Student: Here are a zinc-binding protein from Shewanella and a 70-residue minibinder.

Target: MNQIINNGDLPLVYSCSGSSNVAQLANSLAIELNALGIAEMSCISGVGGNVRPLVKLAKSGRPIIAIDGCPLSCSASCLNQHNIKATHHFELTNTMNLQKRQYNQCSQTDLQSALAMIISKISD

Starting binder: GEESEEERRARRRREFLRRLARPLFRLTARIEAGGDFALAAELYRDLVRILASMPEAQEEARRRLARVEQ

Predicted starting complex, target first:
């Protein structure tokens, strides 16, 4: 497939960062949504750090998918700092009933199940 | 002619859903091959629903749904 991502119409996706299994899963999900051409991944650190072009993108009116690994919800918090409510917010310990573990990785099955659930919710 | 804001929003939604079909087909096939037929069936039903305007693709989704439900 040679489809080029068309960034004008896609939802934006943001993930939290960190070393826990659920944080790594959140990042992997955002990467996969971008690679599939379903969303455009942007930089949550830029939003949290008030980098003007990245904040401007987050305020563009495009739908926003925020994926957080745990209840601290760092991605949603960064967006909320700029009065942005994500169109869809997924918190993986609650949504996937996953146990947070430091320095582990989630299984490929966990990745596929989470990805399927996210795609189903945004296609509704 | 000129397109209203509502018409433009609907067109972009249809375009987005068309883009979603191929990745969703591939993901669902991986889930089916991994043996989670219940989840694969749910996703094939999503495909049948979103592909209403593309009959050939919709029929493929129905065929795969039937395969998974047997």
């Amino acid at each position: 497939m040679n489809q080029i991502i068309n960034n004008g119409d896609l939802p934006l996706v943001y993930s939290c960062s960190g070393s826990s299994n659920v944080a790594q899963l959140a990042n992997s999900l955002a990467i996969e949504l971008n690679a599939l051409g379903i969303a455009e991944m942007s930089c949550i650190s830029g939003v949290g750090g008030n980098v003007r072009p990245l904040v401007k993108l987050a305020k563009s009116g495009r739908p926003i998918i925020a994926i957080d690994g745990c209840p601290l919800s760092c991605s949603a918090s960064c967006l909320n700092q700029h009065n942005i409510k994500a169109t869809h917010h997924f918190e993986l310990t609650n949504t996937m009933n996953l146990q947070k573990r430091q320095y582990n990785q989630c299984s490929q099955t966990d990745l596929q199940s989470a990805l399927a659930m996210i795609i189903s919710k945004i296609s509704d | 002619g000129e397109e209203s804001e509502e018409e433009r929003r609907a067109r972009r939604r249809r375009e987005f859903l068309r883009r979603l079909a191929r990745p969703l087909f591939r993901l669902t096939a991986r889930i089916e091959a991994g043996g989670d037929f219940a989840l694969a069936a749910e996703l094939y039903r999503d495909l049948v629903r979103i592909l209403a305007s593309m009959p050939e693709a919709q029929e493929e989704a129905r065929r795969r749904l039937a395969r998974v439900e047997q």

How does the binder sit?

Tutor: Its first helix lays Phe16, Leu20, Pro23, Leu24 and Leu27 along a largely hydrophobic target surface that includes Pro11, Leu36, Ile38, Leu115, Ile119 and Ile122. From its second helix, Leu43 meets target Ala116 and Asp46 hydrogen-bonds to target Ser120. All structures and outcomes here are computed, with binding judged from predicted interfaces rather than measured. Each mutant is compared with its parent, the best design so far.

Student: Binder Arg13 hydrogen-bonds to the backbone of target Ile122, Ser123 and Asp124. Suppose R13A were introduced. What would happen to binding?

Tutor: It is predicted to improve, so this becomes the parent. Ala13 only grazes target Asn2 and Ile5, but the pose shifts: binder Phe16 gains target Ile4 and Ile5, and binder Arg19 reaches Gly37, while contacts from binder Leu17 and Pro23 loosen. The new seating may outweigh the lost hydrogen bonds.

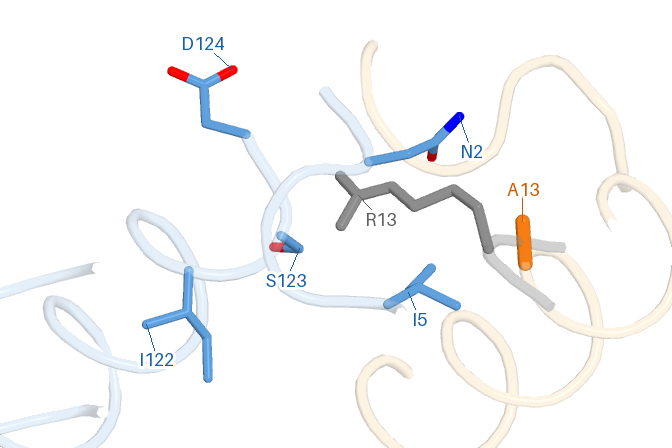
R13A near target Asn2, Ile5 and Ile122 to Asp124, with the old side chain gray, the new one orange and target residues blue. These views use one predicted model apiece and draw its polar contacts as dashes; the discussion ignores those that don't recur across predictions.

Student: Binder Arg12 rests against target Asn7 and Gly8. Does R12Y improve or worsen binding?

Tutor: It worsens it greatly in the prediction, leaving no reliable pose. The old contacts don't explain so large a loss.

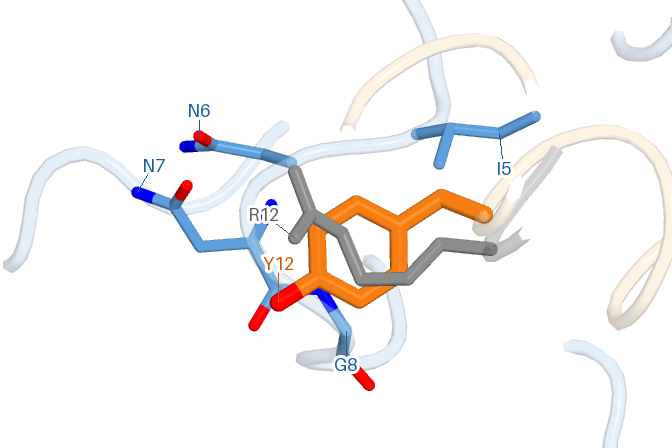
R12Y overlaid on the parent's pose, beside target Ile5 to Gly8.

Student: Binder Leu24 sits against target Ala116, Ile119 and Ser120. What's the verdict on L24M?

Tutor: Strongly unfavourable, with no dependable complex predicted. Methionine is also hydrophobic, but longer and more flexible, so this spot may need leucine's particular shape.

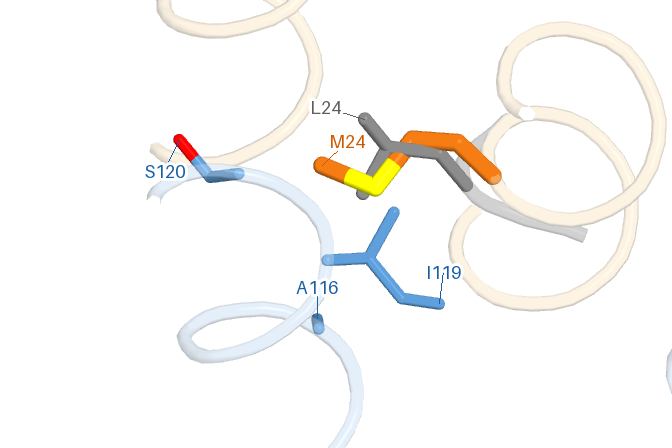
L24M with target Ala116, Ile119 and Ser120.

Student: Binder Leu27 contacts target Gln112, Leu115 and Ala116, Ile31 brushes Gln112, Ser113 and Ala116, and Ile50 meets Ser123. Would L27V+I31M+I50V hurt the binder's grip?

Tutor: Yes, predicted binding falls sharply and the placement becomes uncertain. Two shortened side chains could leave gaps, though no single mutation can be blamed.

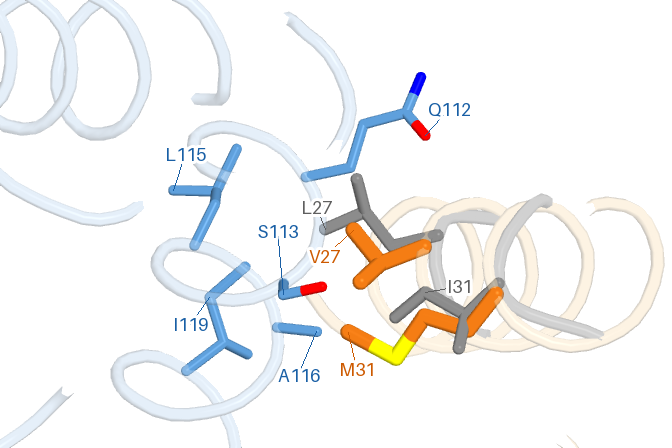
L27V+I31M overlaid on the parent's pose, near target Gln112, Ser113, Leu115 and Ala116.

Student: Suppose we take I31V alone, trimming that light contact with target Gln112, Ser113 and Ala116. What happens?

Tutor: Binding is expected to weaken. Val31 settles against target Ser113 but no longer reaches the other two, which may account for the loss.

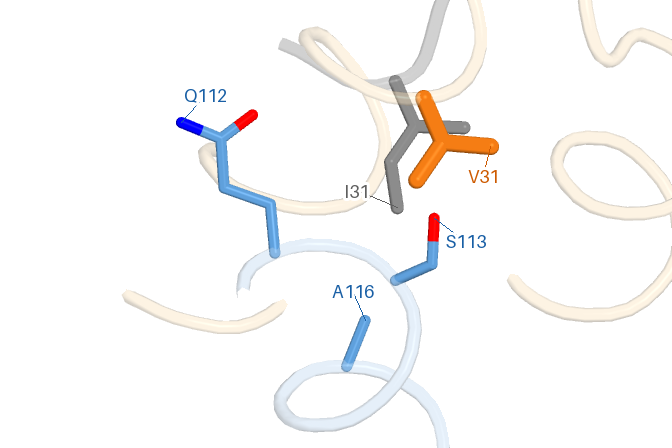
I31V with target Gln112, Ser113 and Ala116.

Student: Binder Phe16 nestles among target Ile4, Ile5, Leu10, Pro11 and Ile38, Leu17 skims Ser123, and Asp46 bonds to Ser120. Is F16Y+L17V+D46S better or worse?

Tutor: Far worse by prediction, with no convincing pose. Serine may be too short to keep aspartate's hydrogen bond, and valine favours helices less than leucine does, but the effects are entangled.

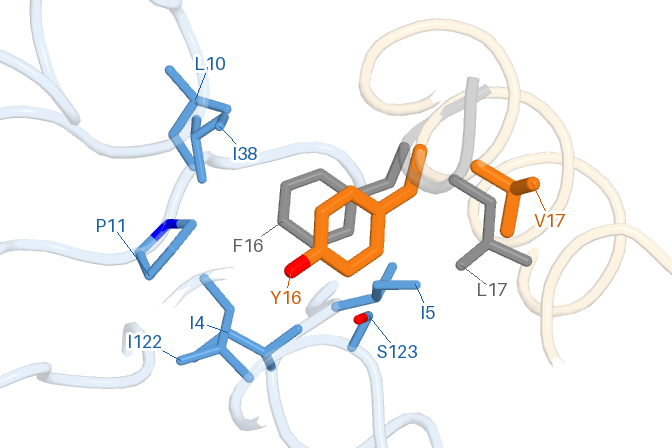
F16Y+L17V overlaid on the parent's pose, near target Ile4, Pro11, Ile38 and Ser123.

Student: Besides Phe16 in that cluster, binder Ala13 grazes target Asn2 and Ile5, Arg30 touches Gln112, and Arg49 forms a salt bridge with Asp124. What's the verdict on A13G+F16L+R30N+R49E?

Tutor: Very unfavourable, and the modelled docking is unreliable. Glu49 would face target Asp124 with a like charge, leucine removes the aromatic ring, and glycine tends to loosen helices. Any of these could contribute.

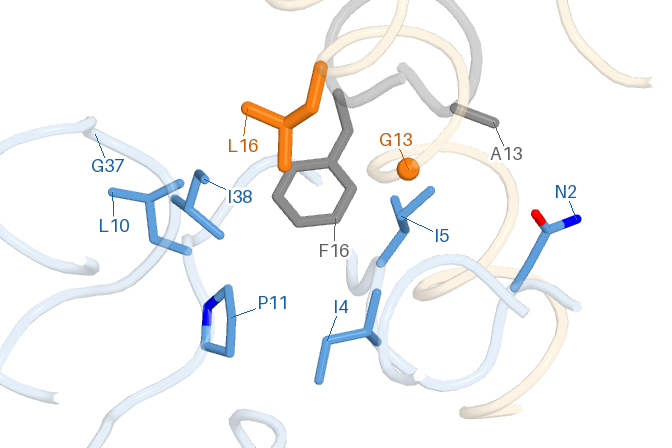
F16L+A13G overlaid on the parent's pose, near target Asn2, Ile4, Ile5 and Ile38.

Student: Would L27I hurt, where the binder's leucine lies against target Gln112, Leu115 and Ala116?

Tutor: Yes, it is predicted to weaken binding. Ile27 keeps those partners, but binder Arg30 loses target Gln112 and binder Leu39 loses Met117. Branching closer to the backbone may disturb the neighbours' fit.

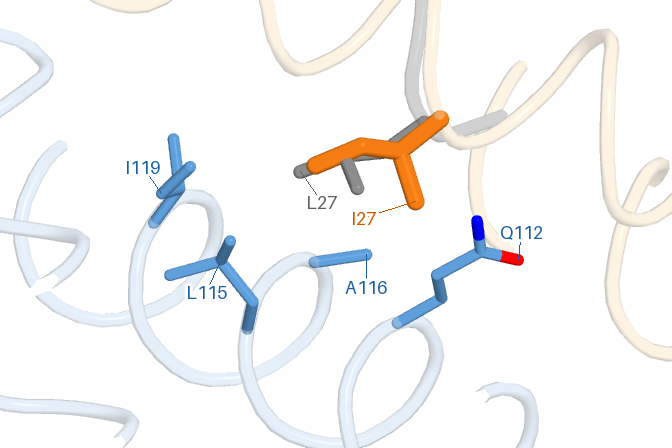
L27I with target Gln112, Leu115, Ala116 and Ile119.

Student: Binder Ala13 lies by target Asn2 and Ile5, Leu20 on Ile38, Ile119 and Ser123, Pro23 on Leu36, and Leu24 on Ala116, Ile119 and Ser120. Suppose we introduce A13Y+L20Y+P23F+L24H?

Tutor: Predicted binding drops steeply, without a credible pose. Together, these rings probably crowd a closely fitted surface.

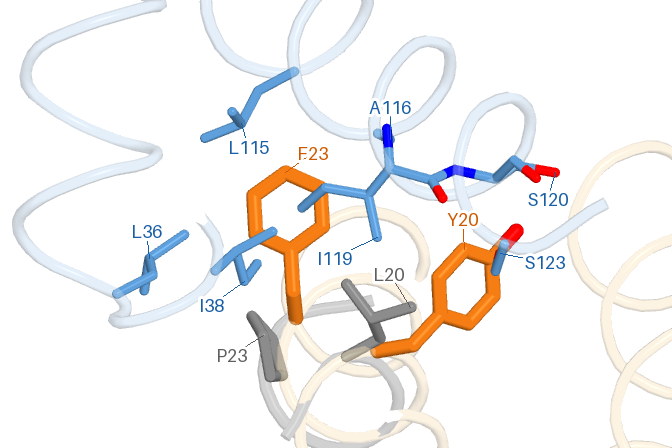
L20Y+P23F overlaid on the parent's pose, near target Leu36, Ile38, Ile119 and Ser123.

Student: Binder Phe16 occupies the cluster around target Ile4 and Ile38, Ile31 brushes the area around Ser113, and Ala33 has no steady partner. Does F16Y+I31V+A33E improve or worsen binding?

Tutor: It improves it in the model, giving a new parent. Tyr16 keeps most of the ring's packing and adds a hydrogen bond to the backbone of target Ile38. Val31 touches target Ser113, and Glu33 makes no lasting contact. Since I31V alone fared worse, tyrosine is a plausible contributor, though it isn't isolated.

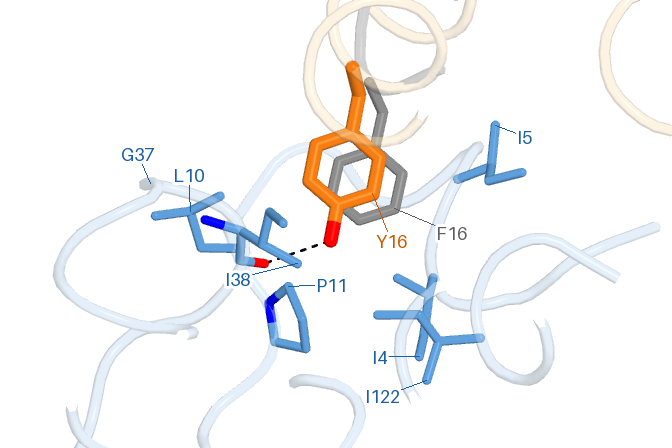
F16Y with target Ile4, Ile5, Leu10, Pro11 and Ile38.

Student: Binder Ala13 now just brushes target Ile5. What's the verdict on A13R?

Tutor: Favourable: predicted binding improves, and this becomes the parent. Arg13 hydrogen-bonds to the backbone of target Ser123 and Asp124, while binder Arg12 gains packing on Asn7 and Gly8, and binder Leu17 on Ser123. Removing this arginine helped earlier, so its value seems to depend on the surrounding residues and pose.

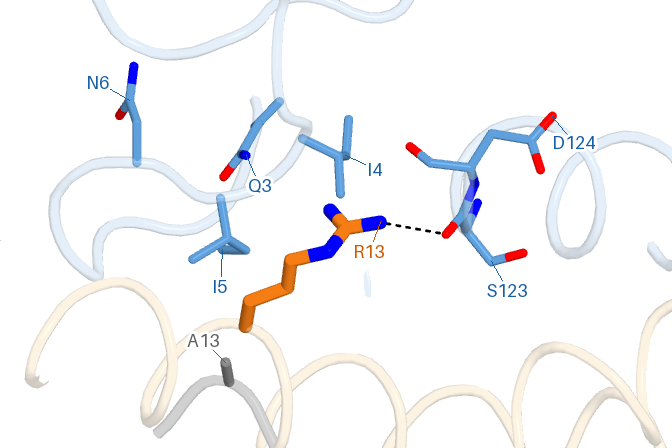
A13R with target Ile5, Ser123 and Asp124.

Student: Binder Val31 touches target Ser113, while Phe25 and Glu33 have no steady target contact. Would F25S+V31I+E33A hurt?

Tutor: No, predicted binding holds about steady, and the parent stays. Ile31 again skims target Gln112, Ser113 and Ala116, positions 25 and 33 remain uninvolved, and contacts elsewhere are both gained and lost. Undoing two of Tyr16's companion mutations costs little here, which also points toward the tyrosine.

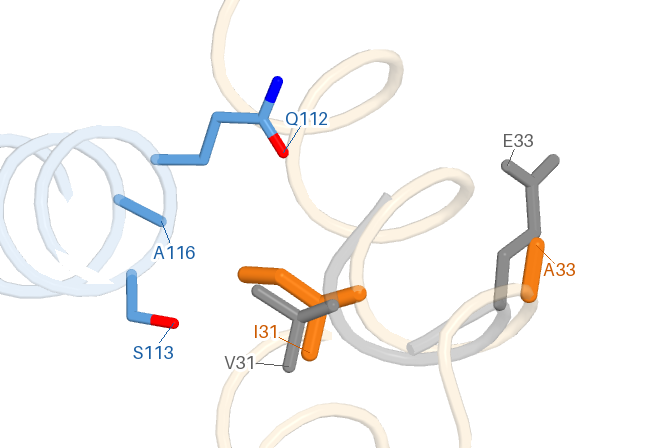
V31I+E33A with target Gln112, Ser113 and Ala116.

Student: Binder Arg12 now lies on target Asn7 and Gly8 and bonds to the Asn7 backbone. Suppose R12Y were introduced into this parent?

Tutor: Little change is predicted, so it isn't kept. Tyr12 trades the hydrogen bond for packing on target Ile5, retaining Asn7 and Gly8. The same mutation was very damaging before; perhaps Tyr16 and Arg13 now steady this end of the helix.

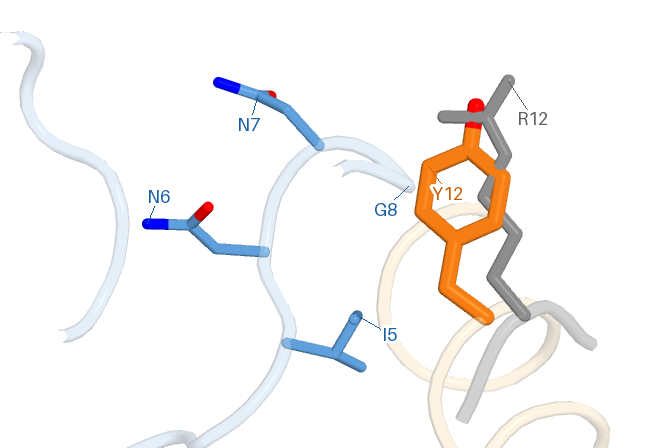
R12Y with target Ile5, Asn6, Asn7 and Gly8.

Student: Binder Arg13 bonds to target Ser123 and Asp124, Leu27 lies on Gln112, Leu115 and Ala116, and Arg30 meets Gln112. Is R13Q+L27M+R30S better or worse?

Tutor: Much worse, with no trustworthy pose predicted. Shortening both arginines while reshaping Leu27 may loosen both ends of the contact strip.

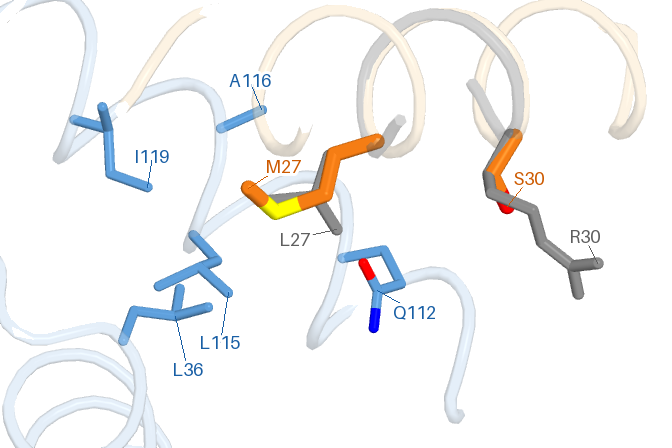
L27M+R30S with target Leu36, Gln112, Leu115 and Ala116.

Student: Binder Arg9 grazes target Asn6, Arg13 holds the target's tail, Leu20 covers Ile38, Ile119 and Ser123, and Arg30 touches Gln112. What's the verdict on R9L+R13K+L20K+R30Y?

Tutor: Heavily unfavourable, as the prediction finds no secure placement. Lys20 would put a charge against two target isoleucines, a likely penalty, although the other mutations may share the blame.

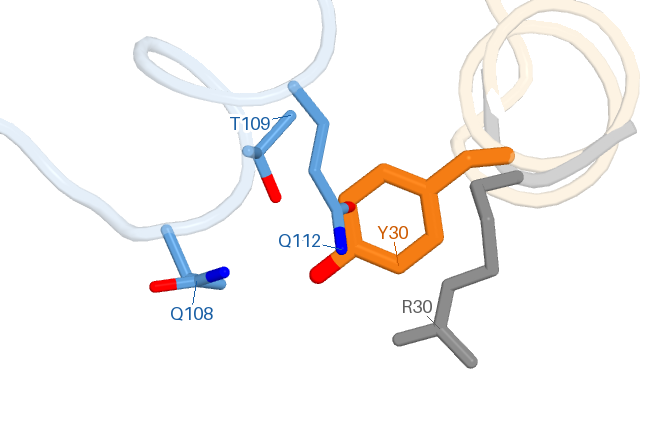
R30Y overlaid on the parent's pose, near target Gln108, Thr109 and Gln112.

Student: Binder Tyr16 fills its cluster and bonds to target Ile38, Leu24 contacts Ala116, Ile119 and Ser120, and Leu39 meets Ser113 and Met117. Would Y16E+L24I+L39A hurt?

Tutor: Yes, severely in the prediction, and the pose is unresolved. Glutamate puts a charge in hydrophobic surroundings, isoleucine alters a central fit, and alanine removes packing, so several causes are possible.

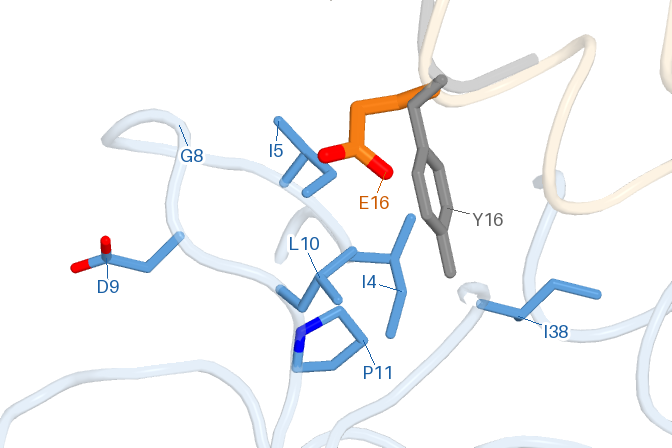
Y16E overlaid on the parent's pose, near target Ile4, Leu10, Pro11 and Ile38.

Student: Binder Arg12 contacts target Asn7 and Gly8, Arg30 touches Gln112, and Val48 and Arg62 have no regular target partners. Suppose we introduce R12Y+R30K+V48I+R62K?

Tutor: Binding is expected to improve, making this the parent. Tyr12 keeps the packing without the hydrogen bond, Lys30 still meets target Gln112, and binder Leu20 gains target Ile122. Ile48 and Lys62 make no steady target contact. R12Y alone was neutral, so the others probably matter, but the contacts don't show how.

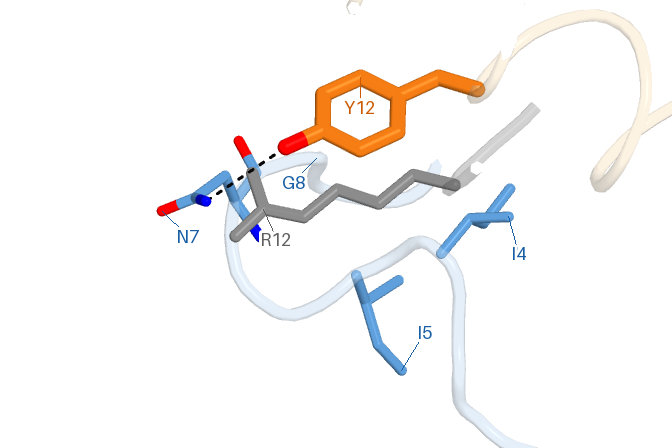
R12Y with target Ile4, Ile5, Asn7 and Gly8.

Student: Binder Tyr16 lies against target Ile4, Leu10, Pro11 and Ile38, bonding to the Ile38 backbone. Does Y16R improve or worsen binding?

Tutor: It worsens predicted binding greatly. Arg16 leaves the cluster and bonds to the backbone of target Ile122. Binder Leu43 gains target Met117, but binder Arg13 and Leu17 lose Ser123, and Arg19 loses Gly37. One new hydrogen bond apparently cannot replace a well-seated ring.

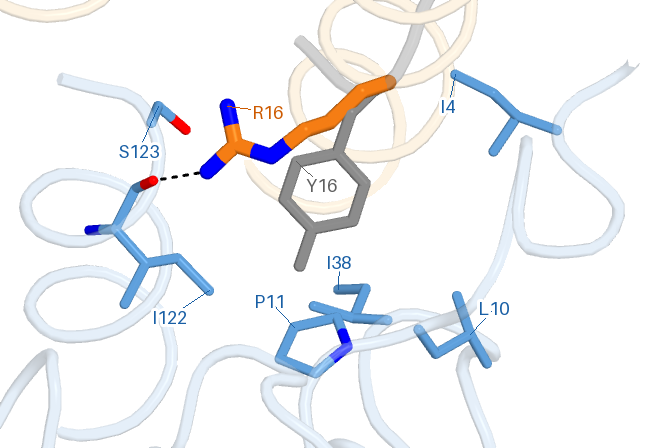
Y16R with target Ile4, Leu10, Pro11, Ile38 and Ile122.

Student: Which design is best overall?

Tutor: The one carrying R12Y+F16Y+R30K+I31V+A33E+V48I+R62K relative to the start. Its predicted binding is far better, and its modelled interface is confident.

Final binder: GEESEEERRARYRREYLRRLARPLFRLTAKVEEGGDFALAAELYRDLIRILASMPEAQEEAKRRLARVEQ

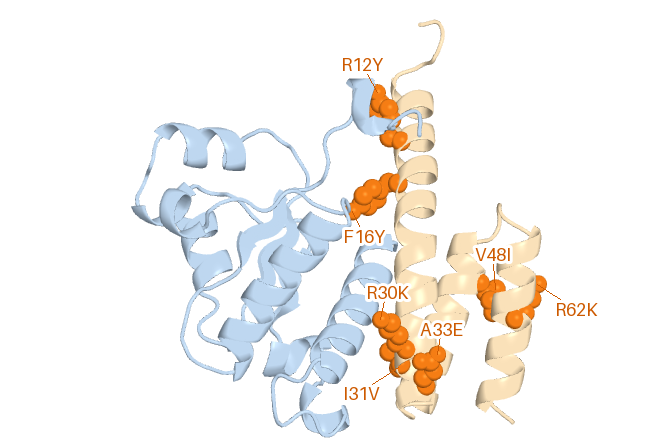
The final complex, with the target pale blue, the binder pale orange and side chains that differ from the start as orange spheres.

Student: So what does this target want from a binder?

Tutor: The predictions favour an aromatic ring at binder position 16, among target Ile4, Leu10, Pro11 and Ile38, with tyrosine also offering a backbone hydrogen bond. They favour leucines at binder positions 20, 24 and 27, along the target helix bearing Leu115, Ala116 and Ile119. At 24 and 27, even a similar hydrophobic replacement fares worse.

Around that core, the best design keeps polar links from binder Arg13 to the target's terminal backbone, Asp46 to target Ser120, and Arg49 to target Asp124, though the last two are never changed alone. Binder positions 12, 13 and 31 appear to depend on context, so judge them afresh in each parent. Above all, the predictions argue against charge at position 16 and, less directly, against charges or extra bulk along the leucine strip.